Designing a nanobody against Immunity protein 26

The surface of Immunity protein 26 covered by this nanobody was a patch of strands and loops, with helices at one edge. It offered exposed nonpolar side chains, several charged ones, and backbone groups available for hydrogen bonding.

Target sequence: MNKQRDKIGALFSLELSAGQIAFGRKVNKEESVFFDFVTDTLSPESIAKAYESRVAFRIPVMKYAVTSGRWKIVDCSRPVGPELAQPGKYFMQDKLTGAFSIYQQGEISPCDRIDVEGLECAAVWEPEHVEDRLRDYFARKPNLWFEQLKPV

Starting nanobody sequence: EVQLLESGGGLVQPGGSLRLSCAASGFTLSKYTMSWVRQAPGKGPEWVSGIYFFSGSTYYAASVKGRFTISRDNSKNTLYLQMNSLRAEDTAVYYCARRDETPGKSDSDPRGQGTLVTVSS

Here is the predicted structure of the unmutated complex.
């Protein structure tokens, strides 16, 4: 695979299965969004449609997902707007003690369980698990990895 | 094989300081969230401090914030806990633990055998 630069604003394509193509975008230093749009054709039209689609989920991903060339950068031309660039909140939970914390933009604060309702775990996703989550999302199924990361 | 070895515990008077070390082998320490957990006699485990691998951000339990500092030396593959202004309630066996924040990984988080810290006047 050809190496690629890690770049904020980059739109990248992911091959799911059976010729399905999904899209993600690096929106700040740590986070990517993944769009509620899947196609069988990579084209200027599908790229434009990906940008117009709503966000399915926002997560950190391992940098090598893009830099290794596994996910192909297909456009870098559009700036990331301030709403999309704004860092999300995530929860952290210690598996031994159950203690919760909120993570946002490098800041970590201890918190209570009620403060983490509806938040993503501060996990950093491997590309194959993101692809799996997208396949489940488009099949309207729960994703095993997302469920495994919920607060306990 | 993954191994974690804690050291640096001992007997210290209240107000004193200790530095705990956790030597990691079998994995690259900076690729995992690492934490310190302690267990006092007759009590359940208590999370003390962590360092998030992705950002390097550090965080602390309220009971130790301002007194304890977690750090790592990636060139030595070693985690540290600097403990200042020690109190009797800090008496415990201290463990370092590796956390795996990646989806699909086992919940079996490795930890070491521990090092005893006794704070006694």

Residues are numbered sequentially along each chain, without an antibody numbering scheme. At the start, the binder's CDR2 loop lay against target M92, Y103, I108 and V124, its CDR3 loop reached from target K95 to W145 and L149, and its framework touched target D94, L96 and T97. Every structure and binding effect described here was computed, not measured. Each round mutated the running best, which began as the starting nanobody.

1. E101F was flagged as probably binding more loosely than the running best. Binder E101, in CDR3, had only grazed target C121 through V124 and L149. A phenylalanine might seem suited to such nonpolar neighbours, but the variant could not be placed reliably on the target, so no contacts explained the result. The mutation was dropped.

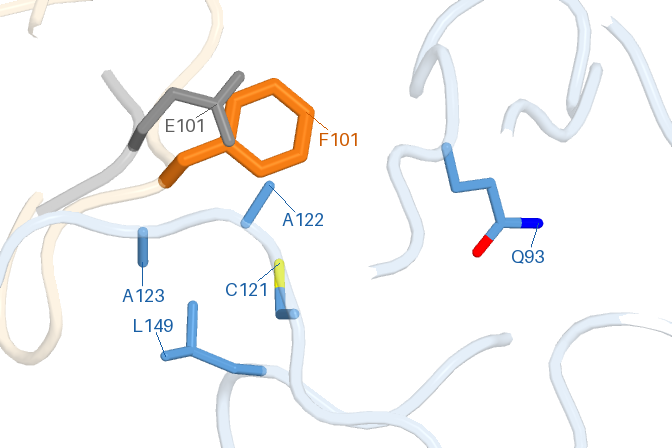
E101F is shown with the old side chain in gray, the new one in orange, and target Q93, C121, A122, A123 and L149 in blue. Throughout, dashed lines are the polar contacts of just the one model drawn; the description keeps to bonds found in a majority of the models.

2. In the modelled complex, the variant with Y52A and D109E bound less favorably than the running best. Binder Y52, in CDR2, had rested against target M92 and Y103 and hydrogen-bonded to the A122 backbone, while binder D109, in CDR3, touched target K95. No dependable binding arrangement emerged. Removing the ring was a plausible cause, but the two mutations could not be separated, and neither was kept.

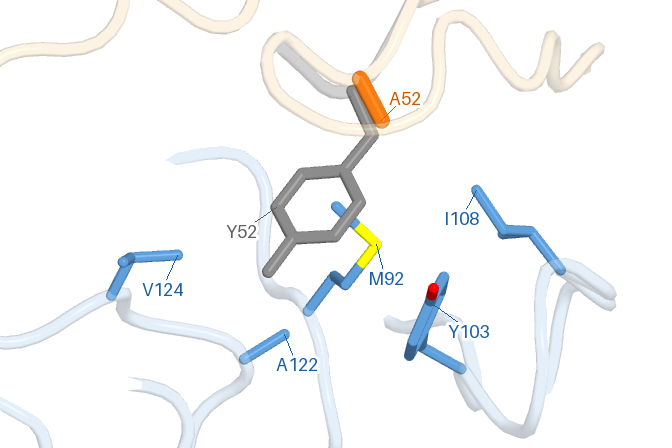
Y52A is laid onto the earlier design's pose beside target M92, Y103, I108, A122 and V124.

3. Following Y52F, the complex was predicted to be less stable. This mutation kept the ring and removed only the hydroxyl, yet the binder's position became uncertain. The likely inference was that the hydroxyl's bond to the backbone of target A122 helped anchor CDR2. Tyrosine stayed.

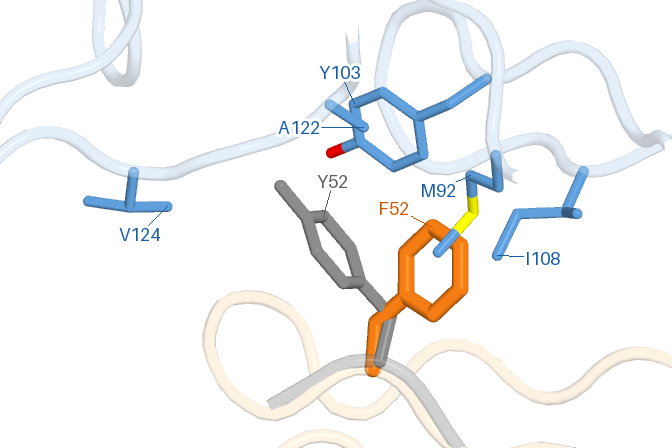
Y52F is overlaid on the earlier pose, with target M92, Y103 and A122 nearby.

4. With S55Y and D107Q, the expected grip on the target was looser than before. Binder S55, in CDR2, had touched target Y103, whereas binder D107, in CDR3, had no lasting contact. A tyrosine may have been too bulky for the serine's place, but with two mutations and no trustworthy pose, that remained a guess. Both were discarded.

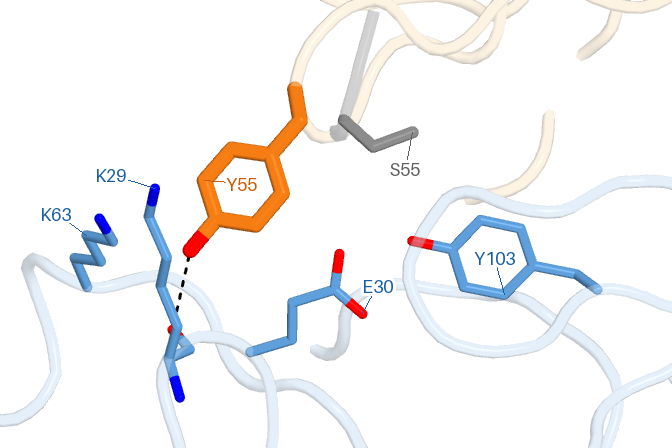
S55Y appears with target K29, E30, K63 and Y103.

5. In a word, the prediction for F54V was worse. The ring of binder F54, in CDR2, had lain against target E30, P60 and V124. The variant had no well-defined placement, perhaps because a short, branched valine could not span that surface. Phenylalanine was retained.

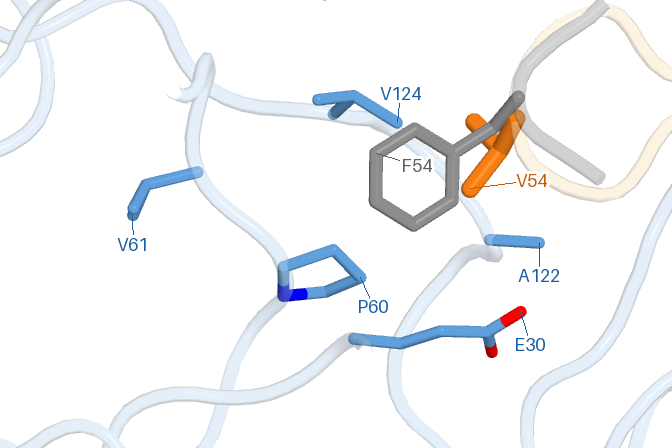
F54V is laid onto the earlier pose near target E30, P60 and V124.

6. After Y59R and E101Y, the predicted affinity for the target was lower. Binder Y59, in CDR2, had covered target M92, S101 and I108, while binder E101 made only glancing contacts. Arginine brought a charge to a largely nonpolar site and tyrosine added bulk to CDR3, so either could have hurt. The complex was too uncertain to tell, and the starting design remained the running best.

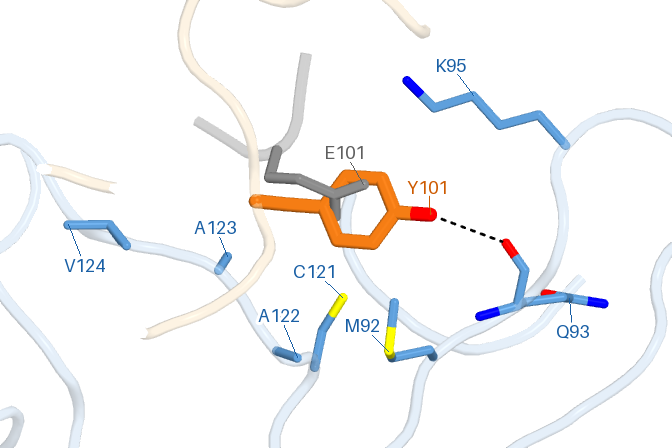
E101Y is shown among target M92, Q93, K95 and C121 through V124.

7. R99Q was flagged as probably binding far more tightly than the running best. Binder R99, in CDR3, had merely brushed target D94 and K95. Glutamine hydrogen-bonded to target D94 and the K95 backbone, and binder S35 also gained a bond to D94. A shorter, neutral amide probably fitted better beside the lysine than a positively charged arginine. Binder T102 lost its packing against target E126, and binder P103 its backbone bond to target H129, but R99Q was carried forward.

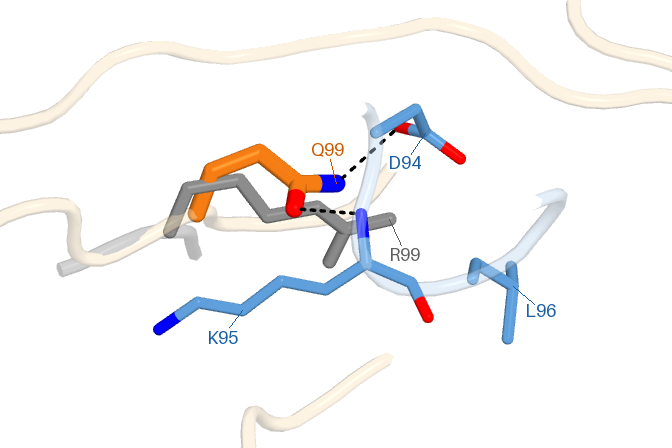
R99Q appears beside target D94, K95 and L96.

8. The variant with Y52N and E101W was computed to bind far less favorably than the running best. In that design, binder Y52 touched target M92, Y103, I108 and A122 and still bonded to the A122 backbone, while binder E101 rested on target A123. The variant found no convincing position. Losing the tyrosine fitted the earlier pattern, although the large tryptophan may have contributed. Neither mutation was kept.

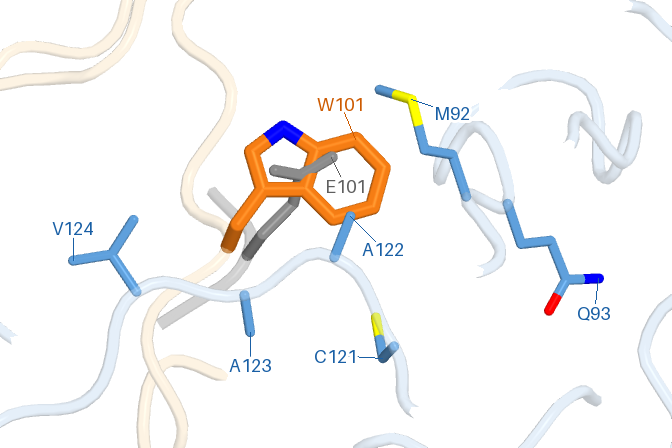
E101W is drawn with target M92, Q93 and C121 through V124.

9. Following Y59F, the modelled complex was less stable. Phenylalanine covered target M92, S101 and I108 just as tyrosine had, so the contacts did not explain why the hydroxyl mattered. The binder kept Y59.

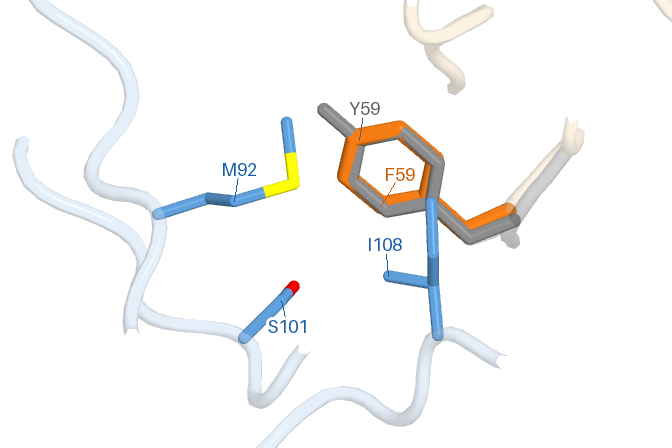
Y59F is shown with target M92, S101 and I108.

10. With D100I and E101R, both in CDR3, the predicted grip was far looser than before. The backbone of binder D100 had hydrogen-bonded to target K95, whereas isoleucine made no persistent contact. Binder R101 left target A123 for C121 and L149 and bonded to the backbones of target L149 and K150, while binder P103 regained its bond to target H129. These new bonds apparently did not repay the cost of the pair, which also removed two negative charges and added a positive one. Both mutations were dropped.

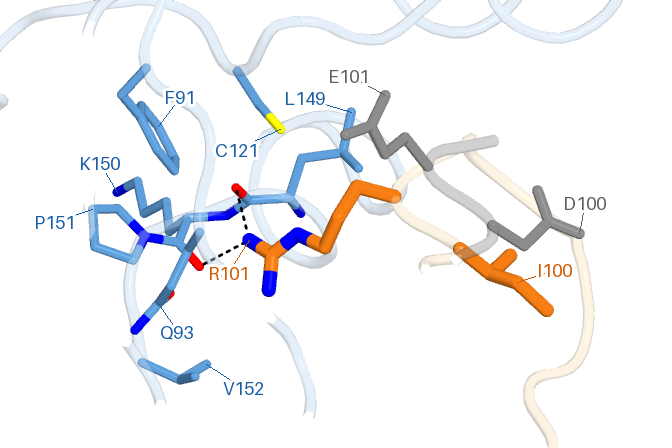
E101R and D100I appear with target Q93, C121, L149 and K150.

11. The one-word forecast for T102V was worse. In CDR3, valine turned the threonine's faint contact with target E126 into steady packing, and the backbone of binder P103 bonded to target H129. However, binder E101 no longer packed against target A123, suggesting that a local gain had disturbed its neighbour. The running best was unchanged.

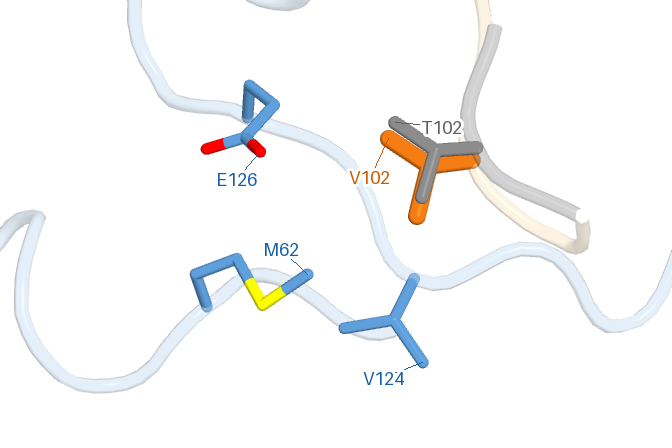
T102V is shown beside target M62, V124 and E126.

12. After Y59L, the expected affinity was far lower. Tyrosine had lain across target M92, S101 and I108, but the leucine variant could not be positioned with any certainty. Compared with the smaller setback from phenylalanine, this suggested that the site needed a broad, flat ring as well as nonpolar character. Leucine was rejected.

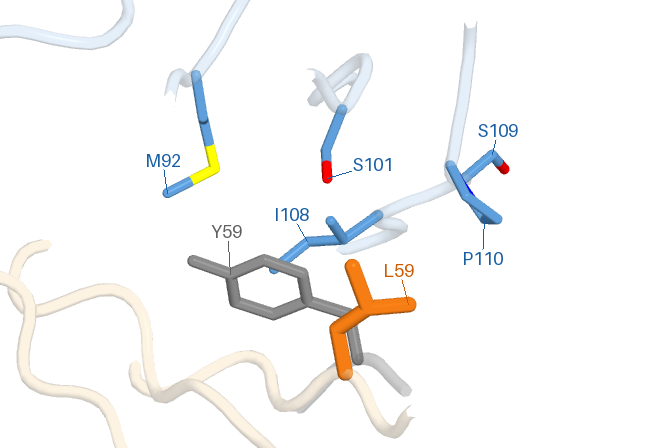
Y59L is drawn with target M92, S101, I108, S109 and P110.

13. The CDR3 pair P103A and D109S was flagged as probably binding more loosely than the running best. Binder P103 had nestled against target W125, H129, W145 and L149. Alanine packed against only W125, although its backbone bonded to H129. Binder D109 had by now formed a salt bridge with target K95, which serine scarcely reached. Elsewhere, binder T102 regained packing against target E126, and binder G104 lost its backbone bond to target Q148. Either smaller side chain could have been responsible, and neither was kept.

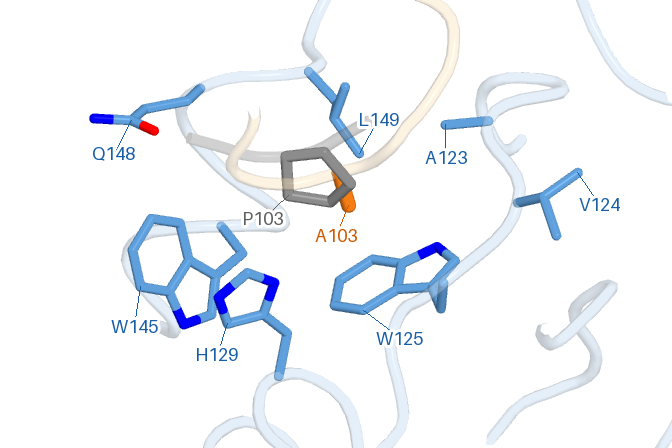
P103A appears among target W125, H129, W145, Q148 and L149.

14. In the prediction, the variant with Y52L and D107W bound far less favorably than the running best. Leucine could supply neither the binder tyrosine's ring nor its bond to target A122, and tryptophan replaced an aspartate with no steady partner. No reliable pose was found. The loss of Y52 was the likelier cause, though it was not isolated here, and both mutations were discarded.

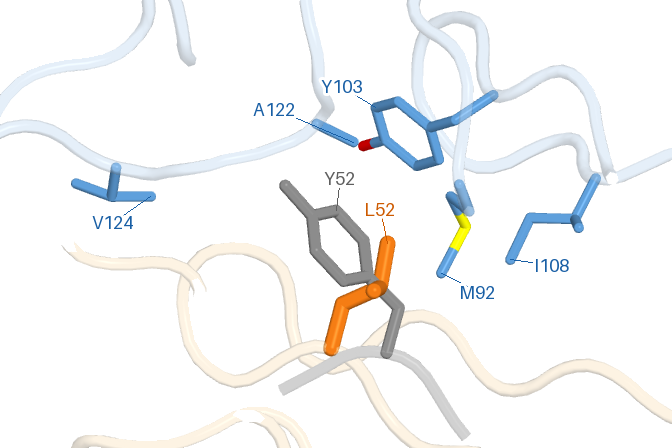
Y52L is shown with target M92, Y103, I108, A122 and V124.

15. Following K105R and D109Y in CDR3, the complex was predicted to be more stable. Binder position 105 had no lasting contact before or after. Binder Y109 replaced the salt bridge to target K95 with packing, plausibly because a ring can lie along a lysine's hydrocarbon chain. Binder Q99 also packed against K95, although binder D100 lost its backbone bond to it. Framework residue R111 met target L96, and binder P103 bonded to target H129 again. The contacts pointed toward D109Y, but neither mutation was tested alone, and both were carried forward.

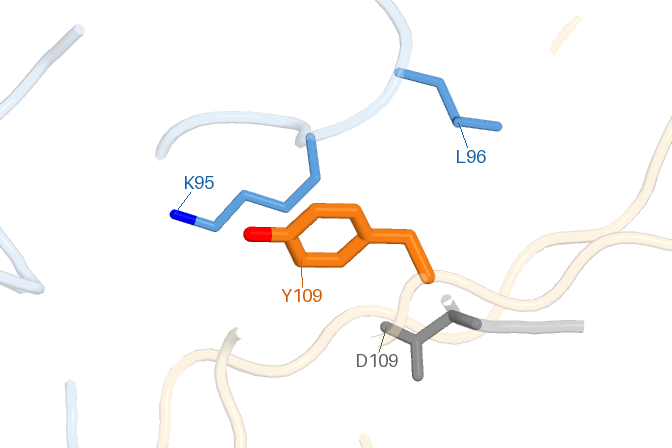
D109Y is drawn beside target K95 and L96.

16. With E101F and T102V, the modelled grip was tighter than before. Both old binder residues had only skimmed the target. Binder F101 now packed against target M92, C121 and A123 and made a backbone-to-backbone hydrogen bond with V124, while binder V102 lay against target M62 and E126. Binder Q99 gained a bond to the target Q93 backbone, although it and binder S35 lost their bonds to target D94, and binder P103 stopped packing against target H129. Each mutation had fared worse alone in an earlier design, so they may have needed each other, the intervening changes, or both. The pair joined the running best.

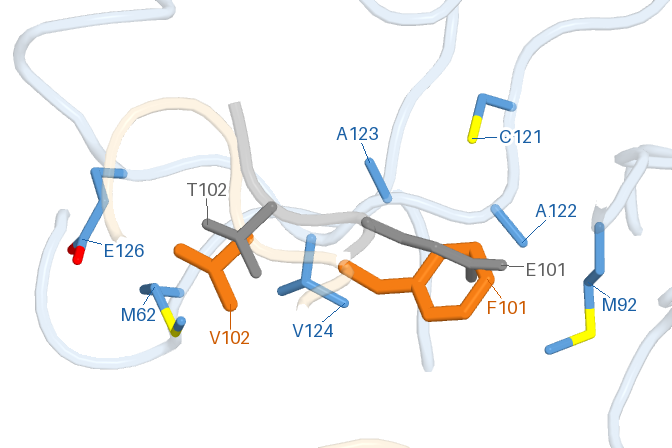
E101F and T102V appear with target M62, M92, C121 through V124, and E126.

17. Summed up in a word, the computed outcome of F101W with V102T was worse. Tryptophan reached more of the target, adding K95, A122 and a bond to the Q93 backbone, but lacked the backbone bond with V124. Threonine left target M62 and hardly met E126. Bonds from binder S35 and Q99 to target D94, and from binder G104 to target Q148, returned. However, binder Y52, Q99 and P103 lost contacts with target I108, Q93 and A123, respectively. The larger ring may have displaced its neighbours, or the valine may have been missed. F101 and V102 stayed.

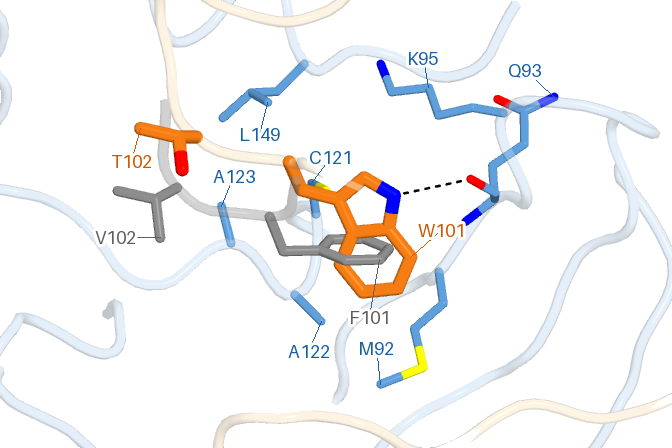
F101W and V102T are shown with target M92, Q93, K95 and C121 through A123.

18. After S57N, the predicted affinity was lower. Binder S57, in CDR2, had hydrogen-bonded to the backbone of target G106 and touched I108. Asparagine preserved both interactions and added packing against G106, so the contacts offered no explanation for the decline. Serine was retained.

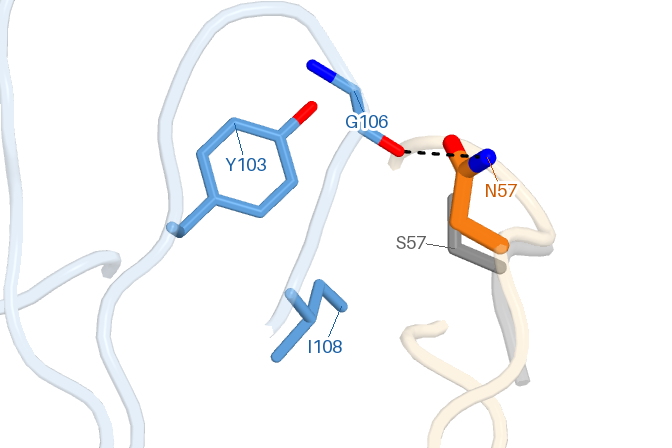
S57N is drawn near target Y103, G106 and I108.

The best design overall came from round 16 and carried R99Q, E101F, T102V, K105R and D109Y, all in CDR3. It was predicted to bind far better than the starting nanobody, and its interface was modelled with confidence.

Final sequence: EVQLLESGGGLVQPGGSLRLSCAASGFTLSKYTMSWVRQAPGKGPEWVSGIYFFSGSTYYAASVKGRFTISRDNSKNTLYLQMNSLRAEDTAVYYCARQDFVPGRSDSYPRGQGTLVTVSS

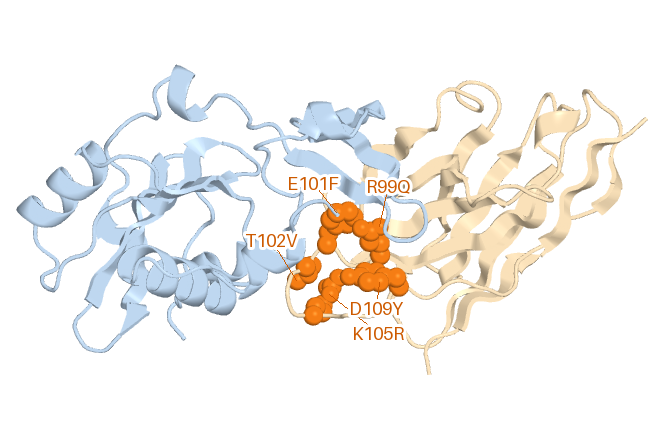
The whole final complex is shown with the target in pale blue, the binder in pale orange, and the side chains that differ from the start as orange spheres.

Against this target, the predictions favored keeping the binder's aromatic CDR2. That meant tyrosine at 52, with its hydroxyl reaching the target A122 backbone, phenylalanine at 54 against target P60 and V124, and tyrosine at 59 across target M92 and I108. Serine was preferred to asparagine at 57. Framework residues, including W47 and R111, covered the target surface around D94, L96 and T97.

In CDR3, the predictions favored a neutral glutamine at 99, bonding to the backbone of target Q93 and K95. With that in place, they favored tyrosine at 109 against target K95, tested only alongside R105, and then the nonpolar pair F101 and V102 over target M92, A123 and M62. Proline at 103 appeared worth keeping against target W125 and L149, though it was never changed alone. The predictions argued against shrinking the CDR2 rings, removing their hydroxyls, or pairing isoleucine at 100 with arginine at 101, and they did not reliably reward a larger side chain for touching more of the target.